# Designing an antibody Fv against IscA

The starting design is an antibody Fv directed at IscA, an iron-binding protein of Fe-S cluster assembly, from Bacillota.

Target sequence: MIVITEKAINFLNKKGRREVIIEYPEYRASCECAFVQVPEIFAKKPKTEENYCKTVVDGVEVFLSKQVALPAENDVTIDLDSFLGIKSLTVSGFKSED

Starting design: VH: QVQLVQSGAEVKKPGSSVKVSCKASGGSKGRTVRSWVRQAPGQGLEWMGWIIPRTGIANYAQKFQGRVIITADESSNTAYMELNSLKSEDTAVYYCAKYTRIPNVNNGRQRYEMTAIWGQGTMVTVSS VL: DIVLTQTPLSLPVSLGDQASISCRSSQSLDDDDGDNELHWYLQKPGQSPKLLIYKASNRASGVPDRFSGSGSGTDFTLKISRVEAEDLGVYFCSQTDEEAVFTFGAGTKLELK

Predicted structure:
């Protein structure tokens, strides 16, 4: 199940946005890191919907990439974090080995 | 391990400009911010600005607004700070820093950690 | 801009002492979640600064557990349980505000008696 915190909803409302994308980021680093990638969240609308499953959670359109599997045992949480005073959406609940 | 390597020391005349480079030796899998901080001889740390390389969004300290331009080239892992209209008061060591929010590091805890790596510093001397 | 006031400005110690450094902000650093964007750095002689503590109490990777940070709101403390020679240098607190503007405290020099 996908859950959105009140902080994340308020942030989206303040920015005038109603759409988010959850997908694996494209690998761009020149570093050959061994870490397992997890999905990230972006406050944007997809160019086309064909590669996404759309659901609505608390008035927010969530576009989940078809390549991303929801975990069976826990919720996926969309939250808001601050990094050096810079606010951004986060998504959690995916296993690190996915 | 990631290192930040800055361009070499520079001697400049008043009224000229300086552009300092800061290259990271490796990439990052998290969101990053590149920040510039200076330290005049015998003084504390003074923040100049930061940039988010992925988006190009930058923020500058009010004191430097209009004189500083911070840029980043994600393909070369290099950030740049250009300070224009140099004055003798701009004589300082200029540091770059890279802050990274690292996903998938924290088994059984927060999903993200924060790291900070600083470059070696670049001495910029402004004199006639 | 938010002003950070560090005390003391100079802290003479003997190796093995416990040390405590204060950072006080001109206004509360609590965000909506009670988090504080207050960070601590060590600048050893002749070196660039190094992050020790982020968000008031979180040790950065590779920082020994003899370093601890605490506090909230306007009053923050960095403690060193047993000072080692490699801990000597200048300690800075810093903050970022809701506009992502950074400020630094003036620094606290940890030095041998």

H: and L: mark the antibody's heavy and light chains, and unprefixed residues belong to the target. Numbering is sequential along each chain. All structures and shifts in binding described here come from computation, not from experiment.

The Fv sits over the target's F83, L84 and I86. H:V33, H:Y99 and H:M114 lie against F83 and L84, L:T96 and L:F102 against L84, and H:W50 and H:I52 against I86. Salt bridges join H:R101 and L:K55 to D81, H:R54 to E40, and L:D33 to K7. Each trial is compared with the working design, the best found up to that point.

1. What does H:Q110S/L:D33Y do to the starting design? The pair is predicted to be helpful and becomes the working design. L:D33 had a salt bridge with K7. The tyrosine instead hydrogen-bonds to K7 through its backbone and rests against K7, N10, F11, L80 and K87. Position H:110 has no lasting contact before or after. Broader packing may explain the gain, though the two changes are not separated.

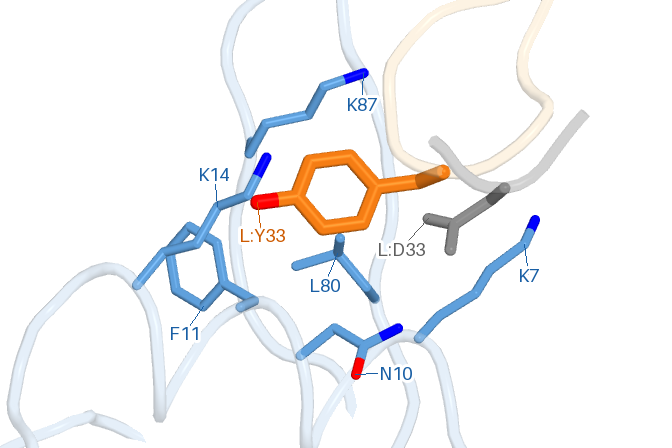
L:D33Y near K7, F11, L80 and K87, with the old binder laid onto the new pose, the old side chain gray, the new one orange and target residues blue. Only one of the repeated predictions is pictured each time, with dashes for its possible hydrogen bonds; a bond that most other predictions lack is treated as absent in the text.

2. How do the larger side chains of H:V33I/H:M114W fare? They are computed to be favorable, and both are kept. The isoleucine retains the valine's contact with L84 and also reaches I86. The tryptophan gives up the methionine's contact with L84, stays against F83 and hydrogen-bonds to D81. Its ring, a nonpolar surface with an NH donor, plausibly suits these aromatic and acidic neighbors.

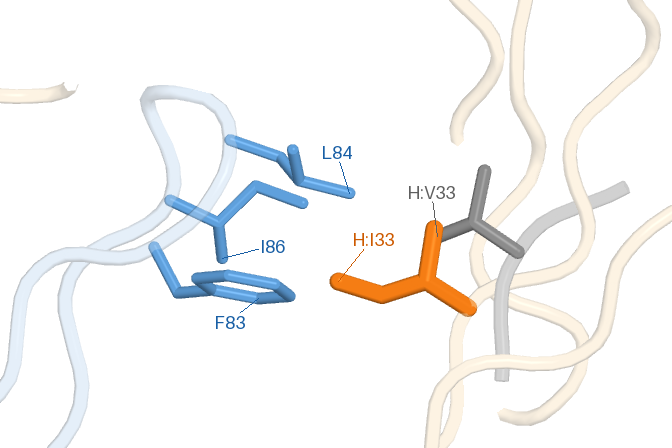
H:V33I beside F83, L84 and I86.

3. What happens with H:G108K in CDR-H3? The change is predicted to be harmful and is dropped. The glycine only grazed F94, K95 and S96, and the lysine finds no stable partner. Nearby, H:S110, which by now meets the target, loses its backbone hydrogen bond with G93 and its packing against F94. The loop may need glycine's flexibility to lie along this stretch.

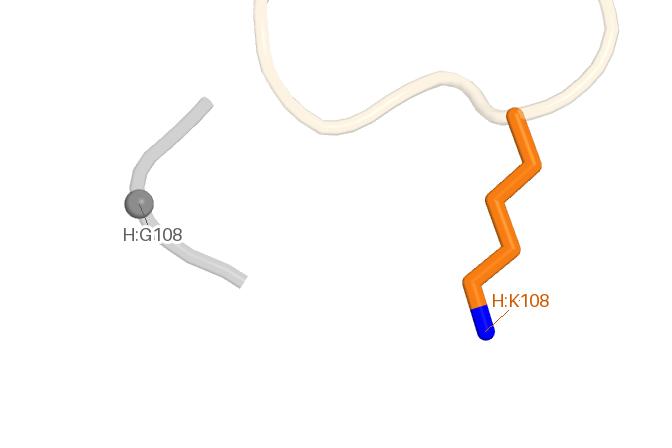
H:G108K, with the old binder laid onto the new pose and no target residue near enough to draw.

4. How does an aromatic ring do in H:I33Y? It is predicted to be harmless but no improvement, so the isoleucine stays. The tyrosine keeps the contact with I86 and loses that with L84, while H:I52 slips off I86. The site seems to accommodate a ring without profiting from it.

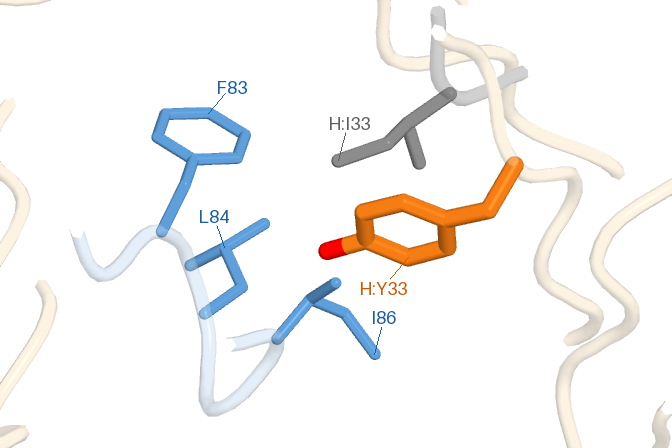
H:I33Y beside F83, L84 and I86.

5. What follows from placing tyrosines at two CDR-H3 positions, H:R101Y/H:W114Y? The result is computed to be strongly unfavorable, and the pair is rejected. H:R101 had a salt bridge with D81, hydrogen bonds to S88 and the L89 backbone, and packing against T90. H:W114 engaged D81 and F83. The variant cannot be placed reliably on the target, so its contacts are unknown. Disturbing both of these partners of D81 may be too much, but neither change can be blamed individually.

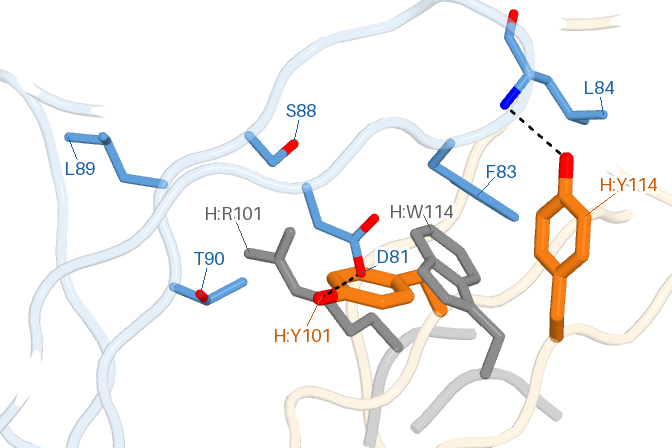
H:R101Y/H:W114Y with D81, F83, S88, L89 and T90.

6. What comes of the conservative pair H:K29R/H:S110T? It is predicted to be harmful and is set aside. The arginine moves from the lysine's partner, Y27, to F35, Q37 and the V36 backbone. The threonine still touches V38 but loses the serine's packing against F94 and its hydrogen bonds to the G93 and F94 backbone. A branched side chain may hinder this close approach, although the arginine could also contribute.

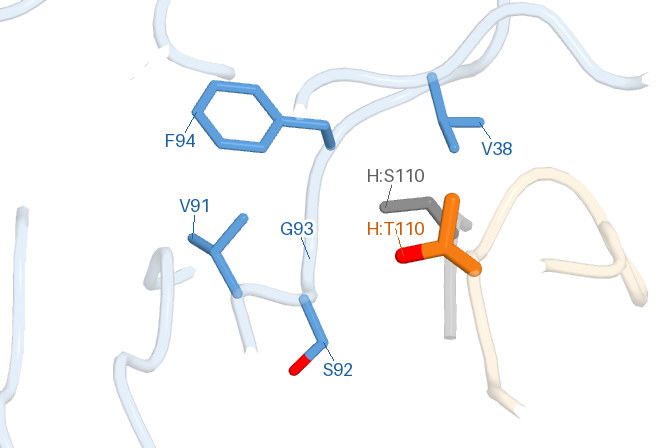
H:S110T near V38, G93 and F94.

7. How does CDR-L1 respond to L:Y33D/L:E37L? The pair is computed to be unfavorable and is not kept. The aspartate stays on K7 and forms a salt bridge with K87, but lacks the tyrosine's contact with L80. L:E37 had hydrogen bonds to S82 and the backbone of F83, L84 and G85, whereas the leucine merely brushes S82 and G85. A nonpolar side chain cannot replace those bonds, a likely part of the cost.

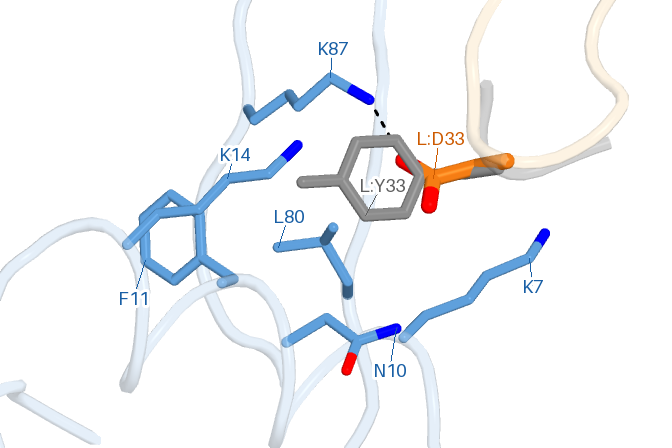
L:Y33D near K7, L80 and K87.

8. What is the effect of H:R109Y/L:D32E? It is predicted to be helpful, and both changes enter the working design. The tyrosine gives up the arginine's salt bridge with E73 and hydrogen bond to N74, yet still lies against N74, G93 and K95. L:D32 had no lasting contact, while the longer glutamate pairs with K14. Either that extra reach or a flat ring in place of a positive charge beside K95 could account for the gain.

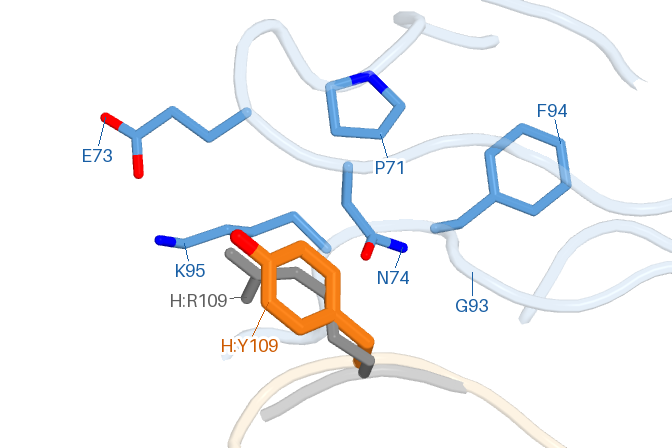
H:R109Y among E73, N74, G93 and K95.

9. What does exchanging a ring for a branched side chain, H:Y112I, bring? The change is computed to be unfavorable, so the tyrosine remains. Both residues sit against T90, but only the tyrosine hydrogen-bonds to the P39 backbone. Nonpolar contact alone appears insufficient, which suggests that the tyrosine's reach and hydroxyl matter.

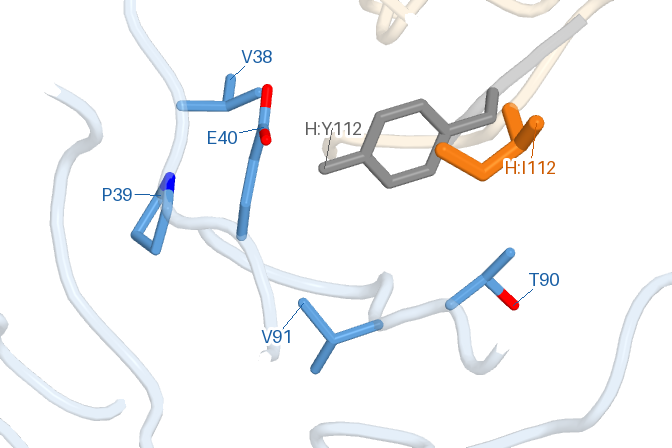
H:Y112I near V38, P39 and T90.

10. And the reverse kind of exchange, H:V105Y? This is predicted to be helpful and is carried forward. The valine touched only S96. The tyrosine covers V36 and V38 as well, and H:Y112 also settles against V38. As the sole change, it earns the credit, probably by covering nonpolar surface that the valine could not reach.

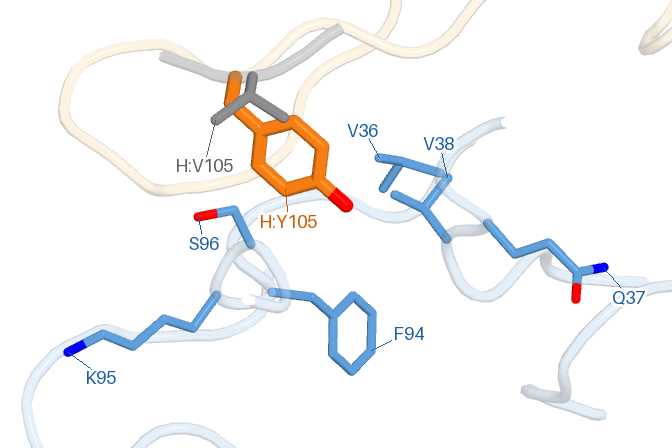
H:V105Y beside V36, V38 and S96.

11. How does the light chain take L:Y33G/L:D97L? The pair is predicted to be harmless, with no gain, and is not adopted. The glycine barely meets K7, giving up the tyrosine's packing on K7, N10, F11, L80 and K87. The leucine loses the aspartate's faint contact with G85, and L:E37 gains a hydrogen bond to S82. The contacts do not explain why so much packing can go, but the tyrosine looks less necessary than its footprint suggests.

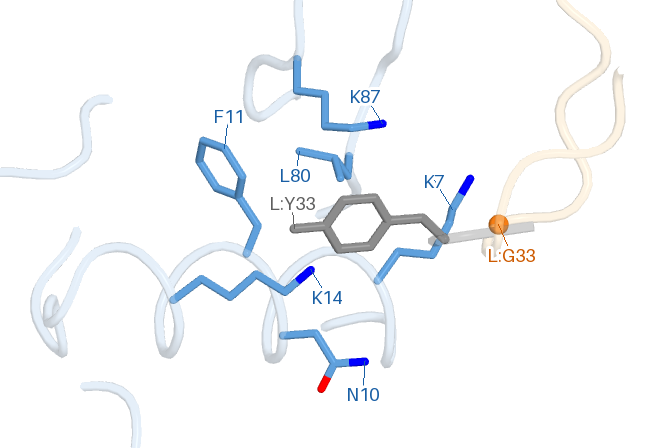
L:Y33G near K7, N10, F11, L80 and K87.

12. What do H:R31K/L:T96S do together? They are computed to be neutral, leaving the working design as it is. The lysine rests on S88 as the arginine did, and the serine touches L84 as the threonine did. Similar chemistry and unchanged partners fit this result.

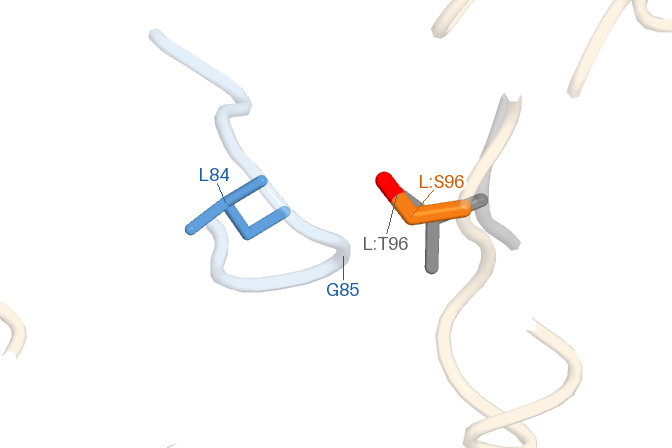
L:T96S beside L84 and G85.

13. What is the outcome of H:A58T/H:R101T? The pair is predicted to be harmless, though no better, and is passed over. Position H:58 has no lasting contact either way. H:T101 loses the arginine's links to D81, S88, L89 and T90 and lies against F83 instead. H:R31 and H:I33 also gain contact with F83, and H:R31 hydrogen-bonds to S88, perhaps compensating. The arginine is thus replaceable here, so losing its salt bridge is unlikely to explain trial 5 alone.

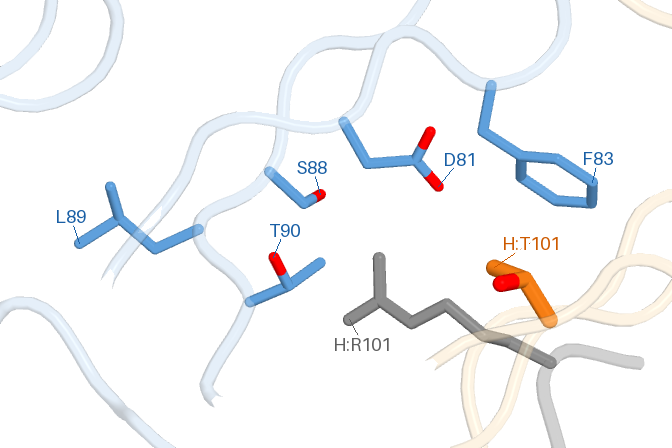
H:R101T with D81, F83, S88, L89 and T90.

14. What about introducing valines with H:N104V/L:T96V? The pair is computed to be favorable and joins the working design. Position H:104 has no stable contact before or after, and L:V96 touches L84 just as the threonine did, so the contacts offer no clear explanation. A methyl in place of a hydroxyl may better suit the nonpolar L84, but an effect of H:V104 on loop shape is also possible.

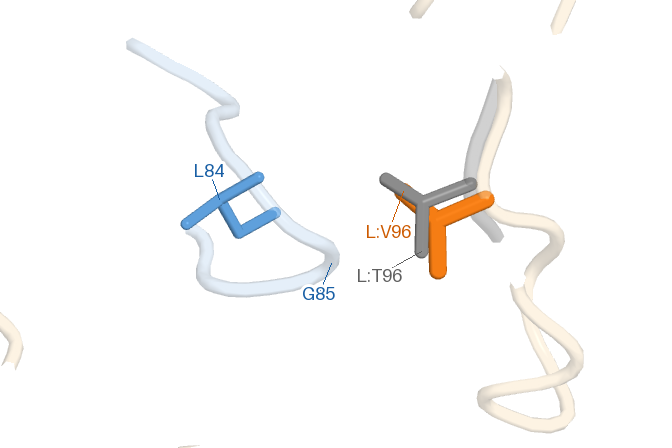
L:T96V beside L84 and G85.

15. How does H:P103A/L:A100S compare? It is predicted to be harmless, without benefit, and neither change is retained. The alanine keeps the proline's contact with V38, although H:Y105 loses its own. Position L:100 has no lasting contact as either residue. Proline's rigid ring seems dispensable here.

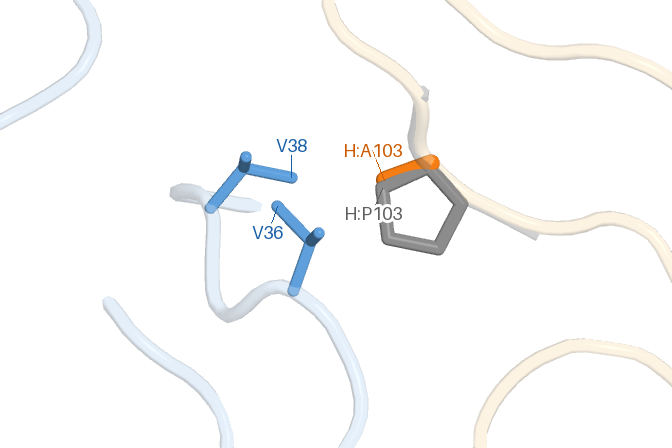
H:P103A near V36 and V38.

16. What if that alanine comes with a different partner, in H:R31L/H:P103A? The pair is computed to be neutral, and the working design stands. H:A103 again meets V38. The arginine at H:31 only skimmed I41, F42 and S88, and the leucine only skims I86 and S88, so there was probably little to lose.

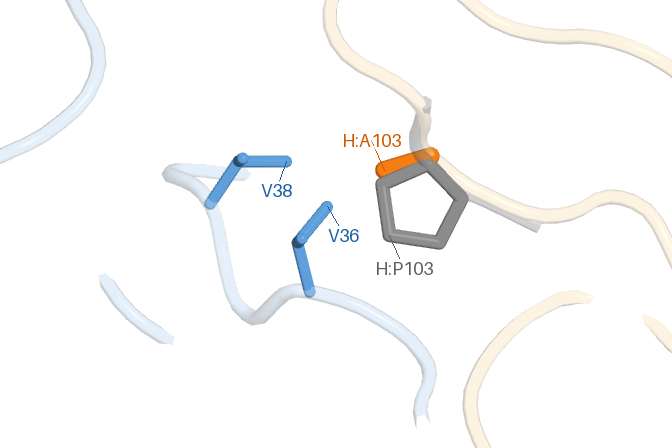
H:P103A, from the H:R31L/H:P103A variant, with V36 and V38.

17. What results from changing two neighbors, H:Y109G/H:S110N? The pair is predicted to be harmful and is discarded. The glycine loses the tyrosine's packing against N74, G93 and K95. The asparagine keeps the serine's hydrogen bonds with G93 and F94, adds one to the V91 backbone, and packs against S92 in place of F94. H:G108 loses its backbone bond with S96. The missing ring is a plausible cause, though the asparagine may share the blame.

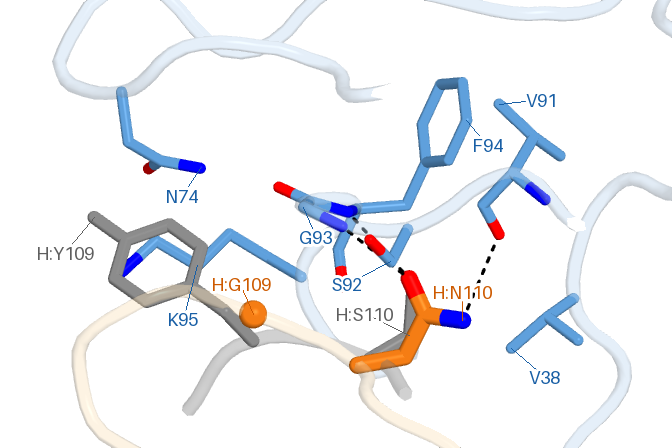
H:Y109G/H:S110N with N74, V91, G93, F94 and K95.

18. What does shortening a CDR-H1 side chain with H:R31S do? The change is predicted to be harmless but brings no gain, so the arginine stays. Its faint contacts with I41, F42 and S88 vanish, as do those of H:K29 with F35 and H:Y105 with V38. Together with the lysine and leucine variants, this suggests that H:31 contributes little.

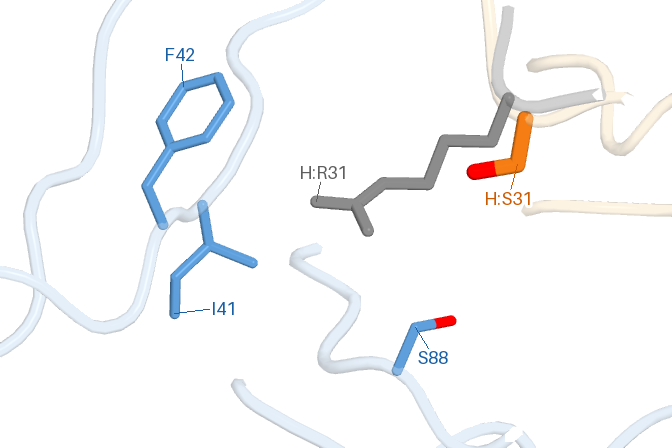
H:R31S near I41, F42 and S88.

The best design overall is the one from trial 14, computed to be far more favorable than the start, with a confidently modelled interface. It carries H:V33I/H:N104V/H:V105Y/H:R109Y/H:Q110S/H:M114W and L:D32E/L:D33Y/L:T96V.

Final design: VH: QVQLVQSGAEVKKPGSSVKVSCKASGGSKGRTIRSWVRQAPGQGLEWMGWIIPRTGIANYAQKFQGRVIITADESSNTAYMELNSLKSEDTAVYYCAKYTRIPVYNNGYSRYEWTAIWGQGTMVTVSS VL: DIVLTQTPLSLPVSLGDQASISCRSSQSLDDEYGDNELHWYLQKPGQSPKLLIYKASNRASGVPDRFSGSGSGTDFTLKISRVEAEDLGVYFCSQVDEEAVFTFGAGTKLELK

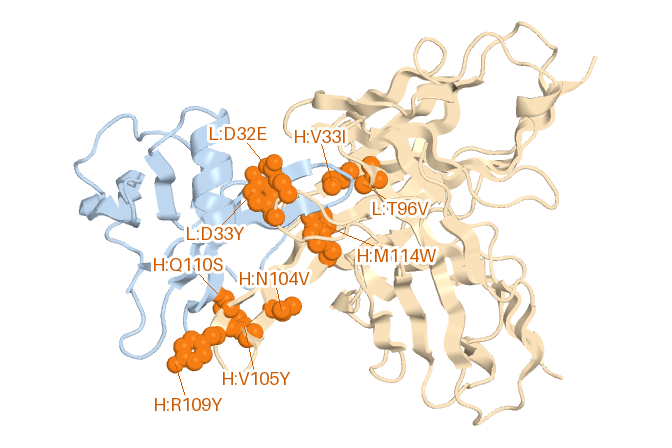
The whole final complex, with the target pale blue, the binder pale orange and side chains that differ from the start as orange spheres.

The predictions favor a nonpolar and aromatic cradle for F83, L84 and I86, supplied by H:I33, H:W50, H:I52, H:Y99, H:W114 and L:V96. Polar partners border it: L:E37 bonds to the backbone from F83 to G85, while H:W114, H:R101 and L:K55 engage D81. Acidic CDR-L1 residues meet K7, K14 and K87.

They also favor a CDR-H3 that lies closely along G93 to S96, with glycine at H:108 and serine at H:110. Tyrosines suit H:105 over V36 and V38, H:109 against N74 and K95, and H:112 between T90 and the P39 backbone. The clearest single-change evidence is at H:105, H:108 and H:112. There is more freedom at H:31 and H:103, and even H:R101 and L:Y33 prove replaceable in particular pairs.

The predictions argue against lysine at H:108, isoleucine at H:112 and, most strongly, tyrosines at H:101 and H:114 together. On the less certain evidence of paired changes, they also discourage a nonpolar residue at L:37, stripping the side chain from H:109, and enlarging H:S110.